# A nanobody against a bacterial four-helix bundle

How do you grip the side of a helix when greasy and charged groups sit only a turn apart? That was the problem on this bacterial four-helix bundle protein, where valine and aromatic rings lie among aspartates and arginines. A binder had to cover the former without stranding a charge away from water. All the structures and outcomes here came from computer predictions of the interface, not from measurement.

The target was: MQEERRSISSYRDLVVWNAAVDLAVNCYDITTRFPAHELYGMTSQIRRSSTSIAANIAEGHGRESTGAFIQFLRIAQGSLKELETHMVISGRVGLIGQQEMDDILMKASHIGKMLRSMTRSLQRRTS

We started from this nanobody: DVQLQASGGGSVQAGGSLRLSCVASQNVSSFPFTGWYRQVPGSQRERVALIFSGFTSYAGSVEGRFTISRDNAKNSIYLQMNNLKPEDSAVYYCRAFLRRSYWGQGTQVTVSS

Structure prediction before any mutation:
């Protein structure tokens, strides 16, 4: 009960995870407009990388080991960078508009800040 | 094409419960995500609850009061709504994503004080 009531770090995990889920849903929506020939190209890569962010956060949280959690947060950060790259490329080749790209990159940046802050906090608690 | 049929709305007093149902024309276990959204006039549809890659995600305003579930045998998605508040009054839409988003026709929930 005490640990559940004082789940401040658990609350932060829930916030970043929910933001990552919302980002993934946005990516599914945006890619529905991509041409059919991108289905197994950029559409697939964007959906996979965005889904991986949320999945890795959840996997790390479920482990409850701080060292394992940090490892999964780093994997989530890598998936986030992959998604950002796909968005920039999609904008440059004309698959998405500038405003759509900027909106996704802003949300990704916010998630990245949360992931980095959490990782640093957890590292201070381990050797 | 996916057809979604939403039902279960109605009028209830604050503190009451309702259960929304959404029947899909295809196997719901194959959808990347399914969920419930709600809309009041003049506003955008907002996420209430999602099933996404085996996770469930809730809007903060309904956490602990609403439960989303899925019954693969009945191709159905449910939203159990407990401890309803007047602020929960809205049209509720089920959503499923396969190759694109499909929406149910909506079902009205009205919570009176």
């Amino acid at each position: 009960m005490q640990e559940e009531r004082r789940s401040i770090s658990s609350y932060r995990d829930l916030v970043v995870w929910n933001a990552a889920v919302d980002l993934a849903v946005n990516c599914y929506d945006i890619t529905t407009r991509f041409p059919a020939h991108e289905l197994y190209g950029m559409t697939s890569q964007i959906r996979r990388s965005s889904t991986s962010i949320a999945a890795n956060i959840a996997e790390g949280h479920g482990r409850e080991s701080t060292g394992a959690f940090i490892q999964f947060l780093r994997i989530a950060q890598g998936s986030l960078k992959e998604l950002e790259t796909h968005m920039v490329i999609s904008g440059r080749v004309g698959l998405i508009g500038q405003q759509e790209m900027d909106d996704i990159l802003m949300k990704a940046s916010h998630i990245g800040k949360m992931l980095r802050s959490m990782t640093r906090s957890l590292q201070r608690r381990t050797s | 094409d996916v057809q979604l049929q939403a039902s279960g709305g109605g009028s209830v007093q604050a503190g009451g419960s309702l259960r929304l149902s959404c029947v899909a024309s295809q196997n719901v276990s194959s959808f990347p995500f399914t969920g419930w959204y709600r809309q009041v006039p003049g506003s955008q549809r907002e996420r209430v609850a999602l099933i996404f890659s085996g996770f469930t995600s809730y809007a903060g305003s309904v956490e602990g009061r609403f439960t989303i579930s899925r019954d693969n045998a009945k191709n159905s998605i449910y939203l159990q709504m407990n401890n309803l508040k007047p602020e929960d009054s809205a049209v509720y839409y089920c959503r499923a994503f396969l190759r694109r988003s499909y929406w149910g026709q909506g079902t009205q929930v009205t919570v009176s004080s």

Residues are numbered sequentially along each chain, not by an antibody scheme. In the starting model, the binder's aromatic rings lay along the target's helices, while its R47 and R95 formed salt bridges with the target's D22 and D29, respectively.

## The surface around the target's V25

Let's begin in CDR1 with F33Y, at a ring that rested against the target's V25 and Y28. The modelled interface deteriorated sharply. The binder could no longer be placed reliably, perhaps because the added hydroxyl found neither room nor a partner.

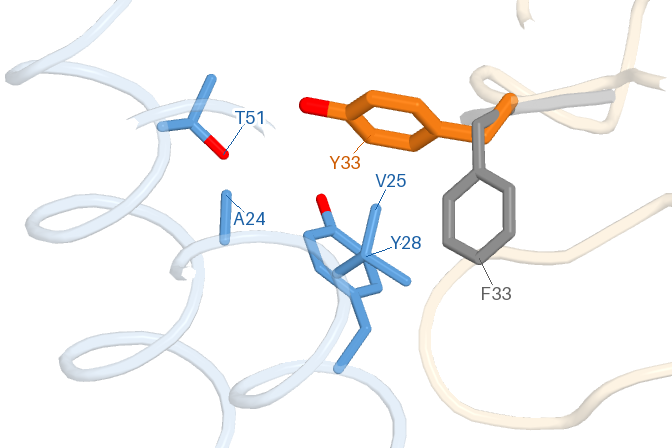
F33Y, overlaid on the earlier pose, is shown by the target's V25 and Y28, with the old side chain gray, the new one orange and the target blue. Each close-up shows one of several predicted models, with close polar atoms joined by dashes; the text goes by what most predictions agree on, which may be fewer bonds.

In CDR2, F52S replaced a ring touching the target's V21, A24, Y28 and T51. The calculation strongly disfavored it and gave no dependable complex. Serine presumably left most of that nonpolar surface uncovered.

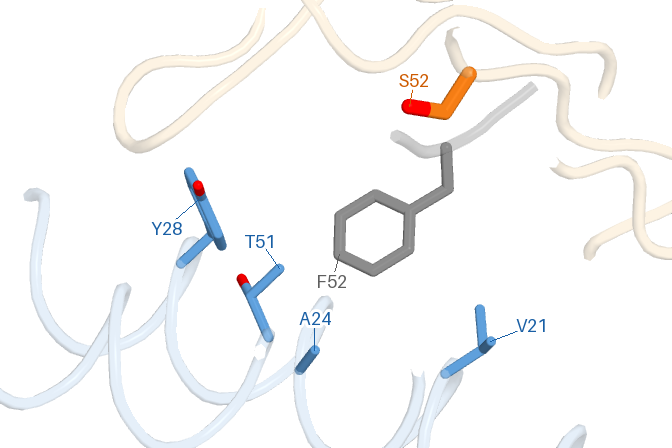
F52S is overlaid on the earlier pose beside the target's V21, A24, Y28 and T51.

Nearby, L50V shortened a CDR2 leucine that only grazed the target's V21 and V25. By the model, this variant was far less likely to bind, and its position was uncertain. Such light contacts don't explain the loss, though leucine may have supported the neighboring rings.

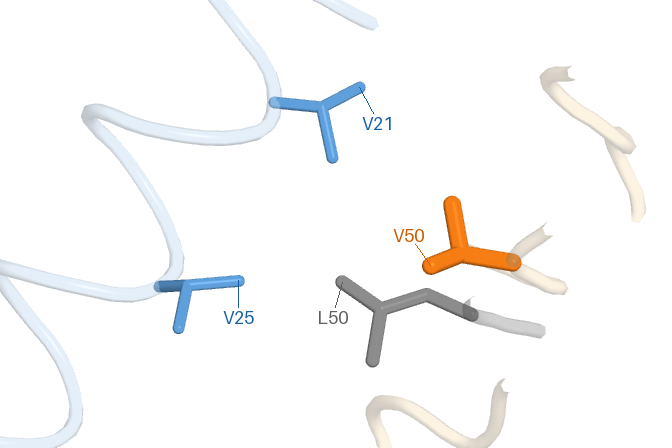
L50V appears with the target's V21 and V25.

## CDR2 near the target's W17, and the CDR3 flank

The next variant combined F55Y and T56G. The binder's F55 had lain against the target's W17, A55 and A58, while T56 brushed W17. The modelled interface improved, and both mutations entered the best design so far. Tyrosine kept the target's W17 and A58 but lost its A55, and glycine stayed lightly against W17. Glycine may have eased the turn, but neither mutation was tested alone here.

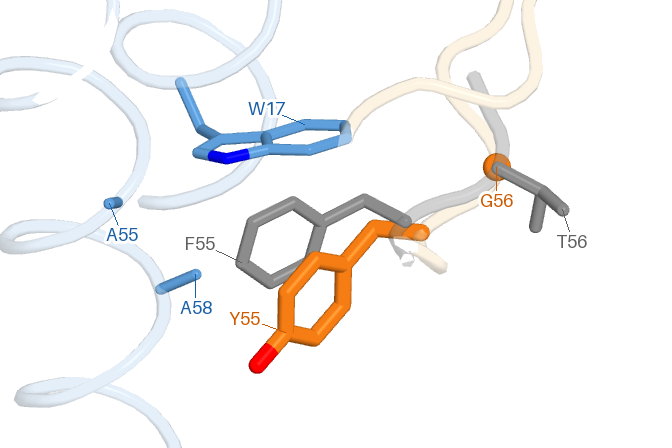
F55Y and T56G are drawn with the target's W17, A55 and A58.

From that design came S57K with R100Y. The binder's S57 had touched the target's W17 and V21 and hydrogen-bonded to N18; R100, in CDR3, skimmed the target's T32. The pair was disfavored, with no trustworthy pose. Lysine may have been too long for the serine's place, though the tyrosine could also have contributed.

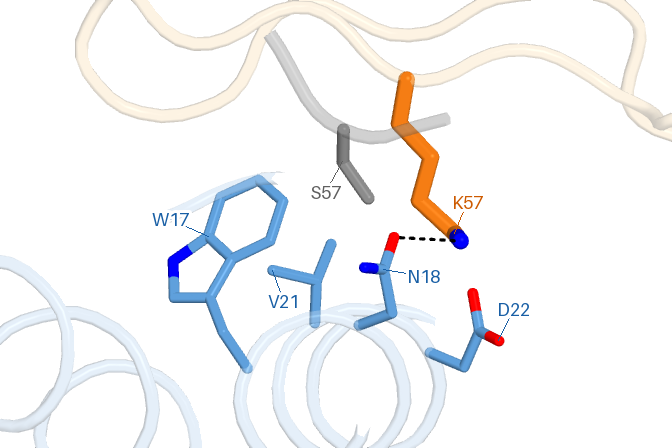
S57K is shown among the target's W17, N18, V21 and D22.

What about F33H with R100K, changing the ring on the target's V25 and Y28 and the arginine near its T32? The model judged binding less likely. The nanobody docked differently, with histidine against the target's D22 and N26 and hydrogen-bonded to its K107, and the new lysine just reaching its D29. A more polar ring plausibly suited the original patch less well.

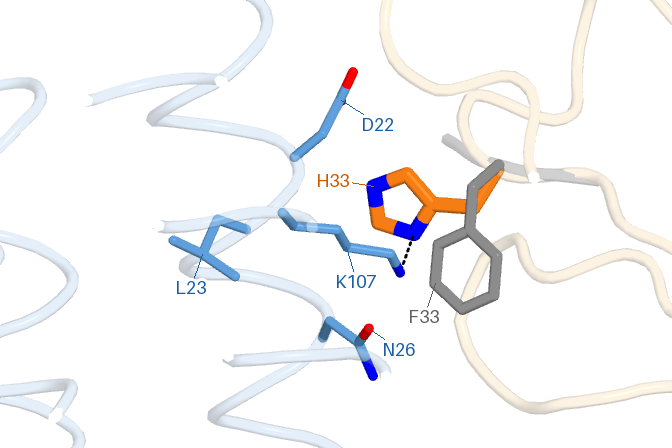
F33H is shown with the target's D22, N26 and K107, the old binder overlaid on the new pose.

A broader variant carried P32L, F97Y, R99P and S101K. The binder's P32 and F97 had both met the target's Y28, with F97 also against the target's R47. R99 had lightly contacted the target's T32 and R47, and S101 its D29. The calculation came out heavily against this set and settled on no clear arrangement. Proline might have distorted CDR3, but no single cause could be separated.

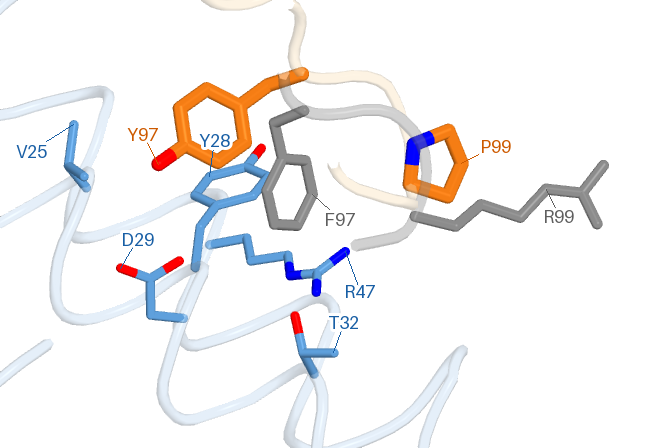
F97Y and R99P appear near the target's Y28, D29, T32 and R47.

R100H on its own replaced the arginine at the edge of the target's T32. The modelled interface deteriorated. Histidine brushed the target's T32 and R47, the binder's F97 lost that R47, and F52 traded the target's A24 for A54. A peripheral change had apparently disturbed the central packing.

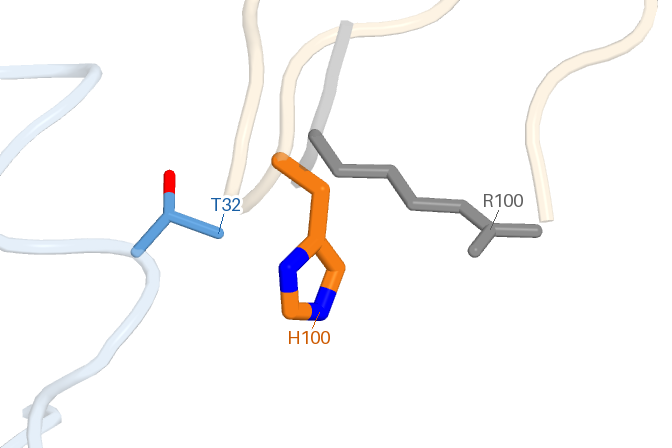
R100H is drawn beside the target's T32.

Back in CDR2, G56N added a side chain where glycine had only grazed the target's W17. The prediction was essentially unchanged, and glycine was retained. Asparagine made the same slight contact, suggesting that its side chain had little to do at the interface.

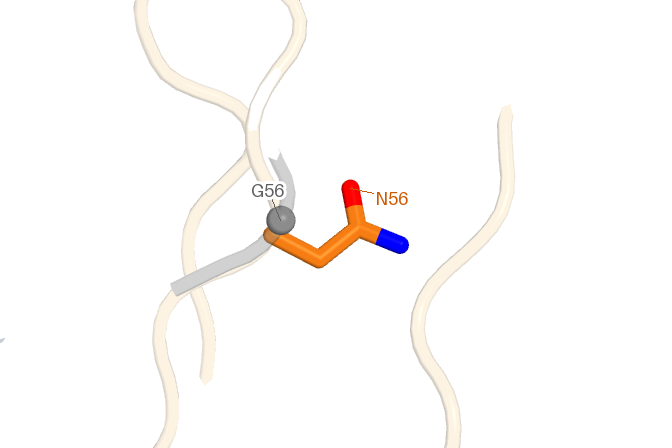
G56N is shown with no target residue close enough to draw.

## The target's V21, V25 and Y28, and their surroundings

L50E introduced an acid in place of the leucine lightly touching the target's V21 and V25. Predicted binding became much less likely, and no reliable pose emerged. A carboxylate near valines and the target's D22 was probably costly, although valine's earlier result suggested that shape mattered too.

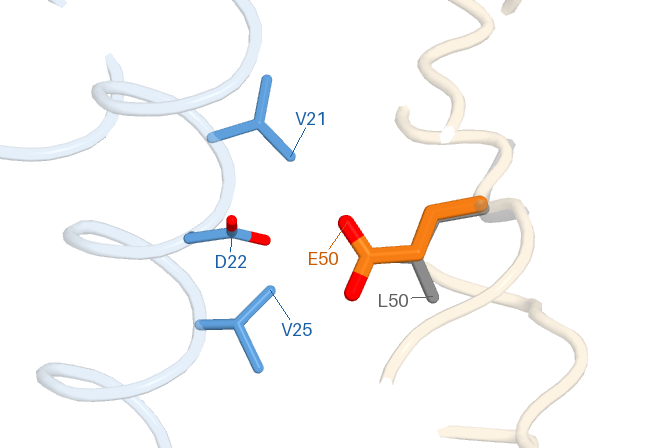
L50E is overlaid on the earlier pose near the target's V21, D22 and V25.

F33E and R100D put acids at the ring on the target's V25 and Y28 and at the arginine by its T32. This variant was strongly disfavored, its placement unresolved. Losing the ring and bringing negative charge toward the target's D29 could both have hurt.

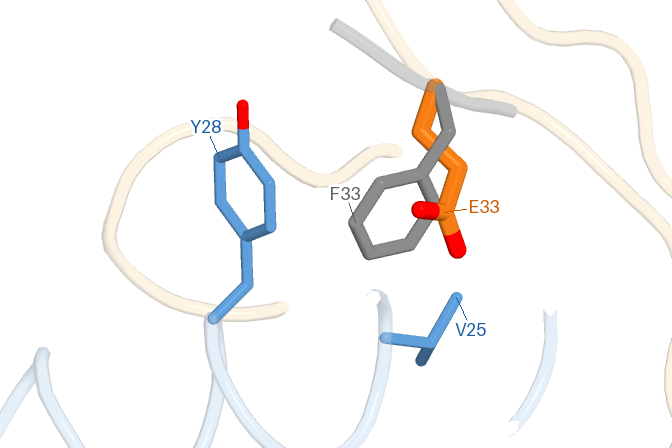
F33E is overlaid on the earlier pose with the target's V25 and Y28.

Then came F52P, Y55F, F97Y and R99Y together. In the best design so far, F52 covered the target's V21, A24, V25 and T51, and Y55 its W17 and A58. F97 met the target's Y28 and R47, while R99 skimmed its T32 and R47. The modelled interface deteriorated badly, leaving no credible complex. Removing the F52 ring was a reasonable suspect, given the serine result, but it was not isolated here.

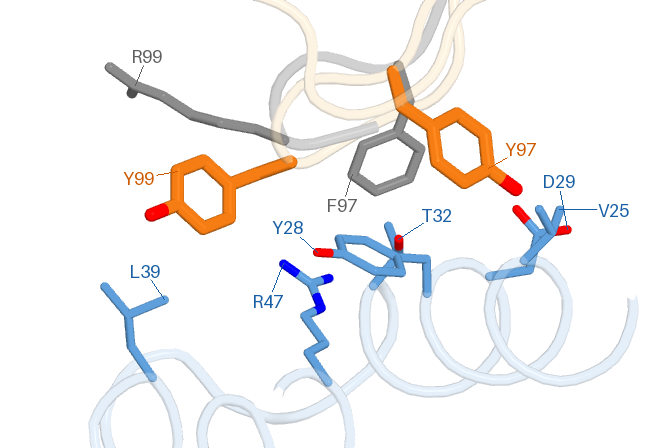
R99Y and F97Y are overlaid on the earlier pose near the target's Y28, D29, T32 and R47.

## CDR2 along the target's W17 to V25

Another variant joined Y55V, G56T, S57F and L98K. The three CDR2 residues had all touched the target's W17, glycine only faintly; Y55 also reached the target's A58, and S57 its V21 and N18. L98, in CDR3, had no consistent contact. By the model, binding was far less likely, and the docking was ambiguous. Phenylalanine may have overfilled position 57, though the other mutations clouded that reading.

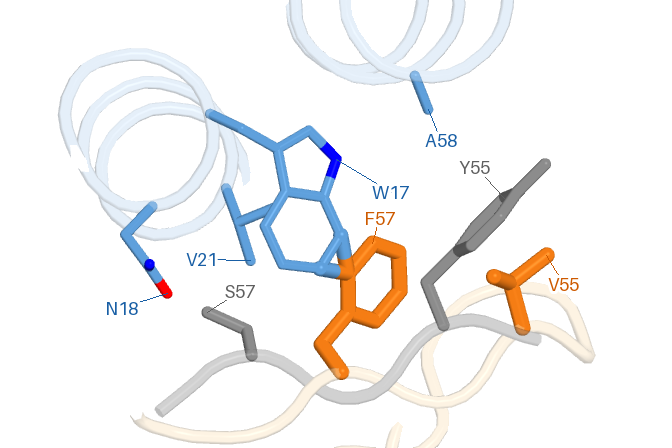
S57F and Y55V are shown with the target's W17, N18, V21 and A58.

S57E changed only the serine that lay by the target's W17 and V21 and hydrogen-bonded to N18. The calculation disfavored it by a wide margin and could not place the binder with confidence. Glutamate probably brought too much bulk, along with a charge close to the target's D22.

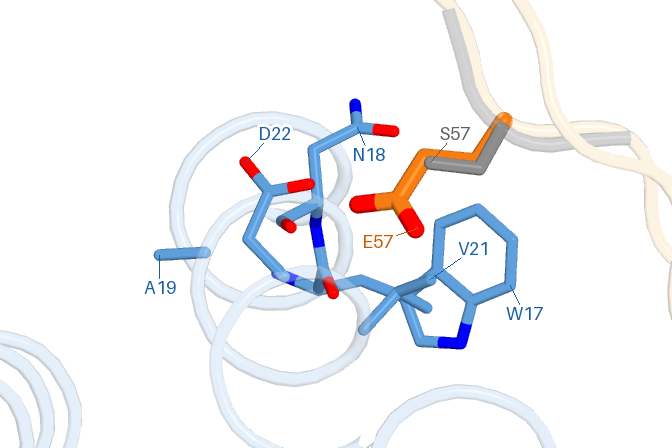
S57E is overlaid on the earlier pose by the target's W17, N18, V21 and D22.

F52Y added just a hydroxyl to the ring over the target's V21, A24, V25 and T51. A large deterioration followed in the model, without a convincing pose. Taken with serine and proline, this suggested a snug pocket suited to a wholly nonpolar ring.

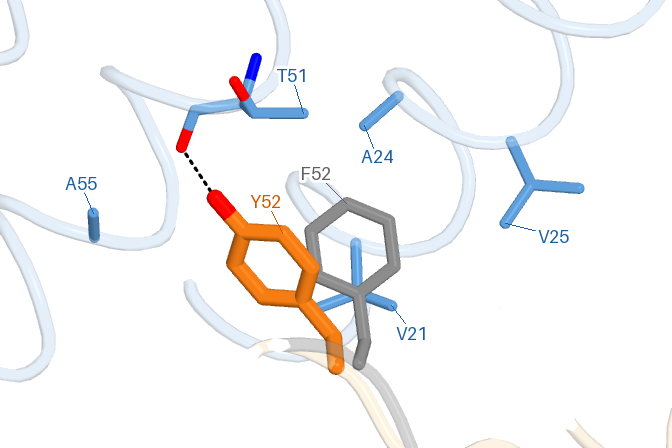
F52Y appears among the target's V21, A24, V25, T51 and A55.

Now consider Y55V, S57A, Y58F and S101T. The binder's Y55 had rested on the target's W17 and A58, and S57 on its W17 and V21. S57 and the backbone of Y58 had hydrogen-bonded to the target's N18, while S101 lay just within reach of its D29. The calculation favored this variant, which became the best design so far.

The pose shifted. Valine met the target's R12 and W17, alanine its W17, and phenylalanine its R6. Threonine hydrogen-bonded to the target's D29, and the binder's R47 picked up the target's N18. Smaller side chains at 55 and 57 may have let the loop reseat, but the credit belonged to the whole set.

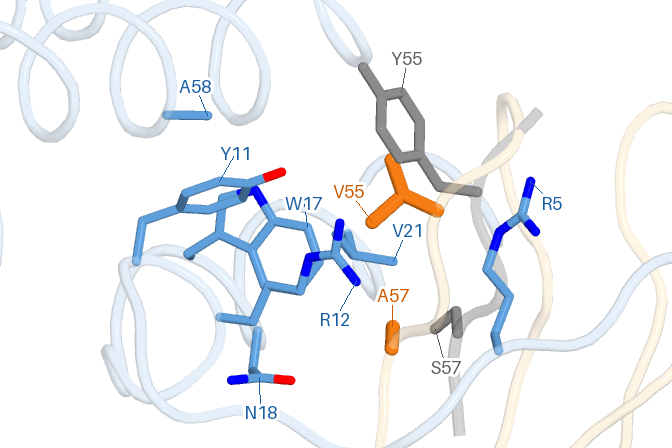
Y55V and S57A are drawn with the target's R12, W17, N18 and V21.

## Contacts with the target's Y28 and W17

On that background, P32V replaced the CDR1 proline lying against the target's Y28. The modelled interface improved greatly, making this the best design so far. Valine touched the same tyrosine, so the contacts alone didn't explain the gain. It may have fitted the ring more closely, or freed the backbone from proline's constraint.

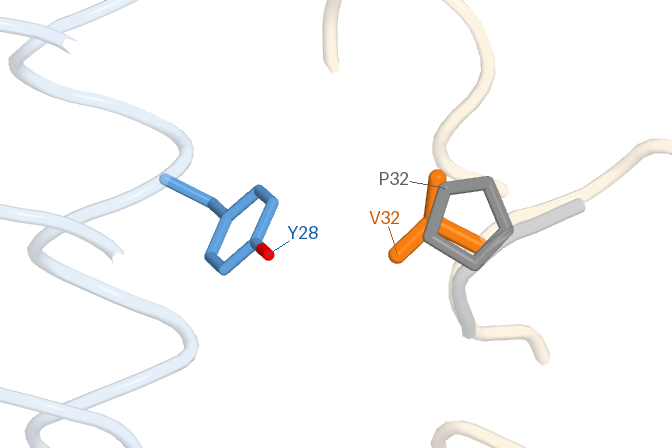
P32V is shown against the target's Y28.

V55P then exchanged the valine on the target's R12 and W17. This variant was less likely to bind, by the model, so valine stayed. Proline made no lasting contact and the pose moved: F52 lost the target's A24 and V25, and A57 lost its W17. The binder's F58 reached that W17, and the binder's R47 gained the target's V21 and N18 backbone, evidently without compensating. Proline probably bent the loop unfavorably.

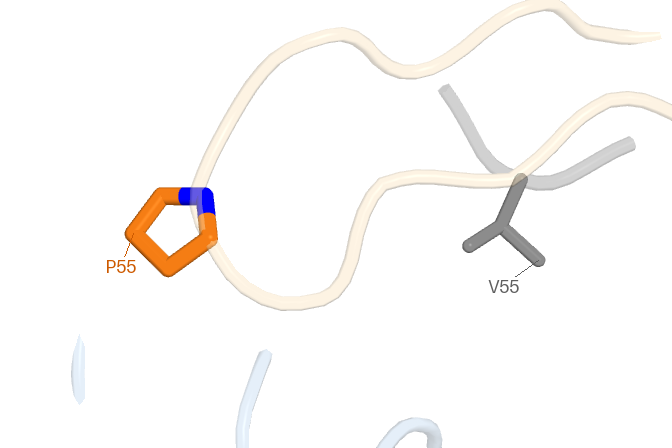
V55P is shown with the old binder overlaid on the new pose and no target residue near enough to draw.

## What this surface asked of a binder

The best design overall carried P32V, F55V, T56G, S57A, Y58F and S101T, and the calculation favored it far above the start.

Its sequence was: DVQLQASGGGSVQAGGSLRLSCVASQNVSSFVFTGWYRQVPGSQRERVALIFSGVGAFAGSVEGRFTISRDNAKNSIYLQMNNLKPEDSAVYYCRAFLRRTYWGQGTQVTVSS

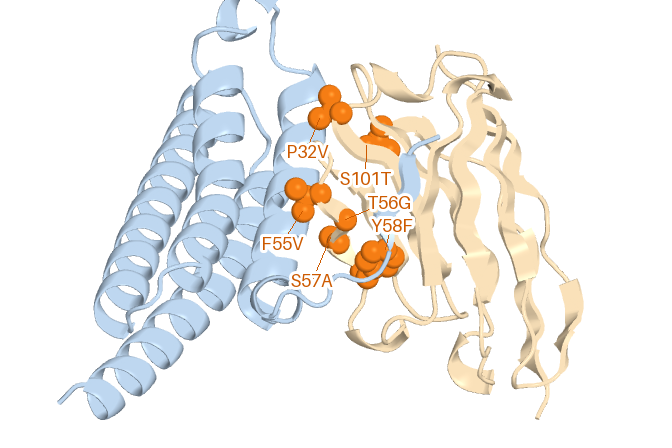
The whole final complex has the target in pale blue, the binder in pale orange and the side chains that differ from the start as orange spheres.

Its confidently predicted interface extended to the target's N-terminal strand. There the binder's framework residues I68 and R70 made backbone hydrogen bonds with the target's E4 and Q2, and its F58 lay against R5 and R6.

So what did the predictions favor? They favored a nonpolar center on the target's A24, V25, Y28 and T51, with phenylalanine at binder positions 33 and 52, valine at 32 and leucine kept at 50. The binder's F97 also covered Y28, though it was never changed alone. Beside the target's W17, the preferred combination was compact: V55, G56 and A57. Around the rim, the binder's R47 paired with the target's N18 and D22, and its R95 and T101 with D29, while arginine remained preferable to histidine at 100.

The changes to avoid, by these predictions, were hydroxyls on the rings at 33 and 52, loss of either ring, a shortened or acidic residue at 50, bulk or charge at 57, and proline at 55.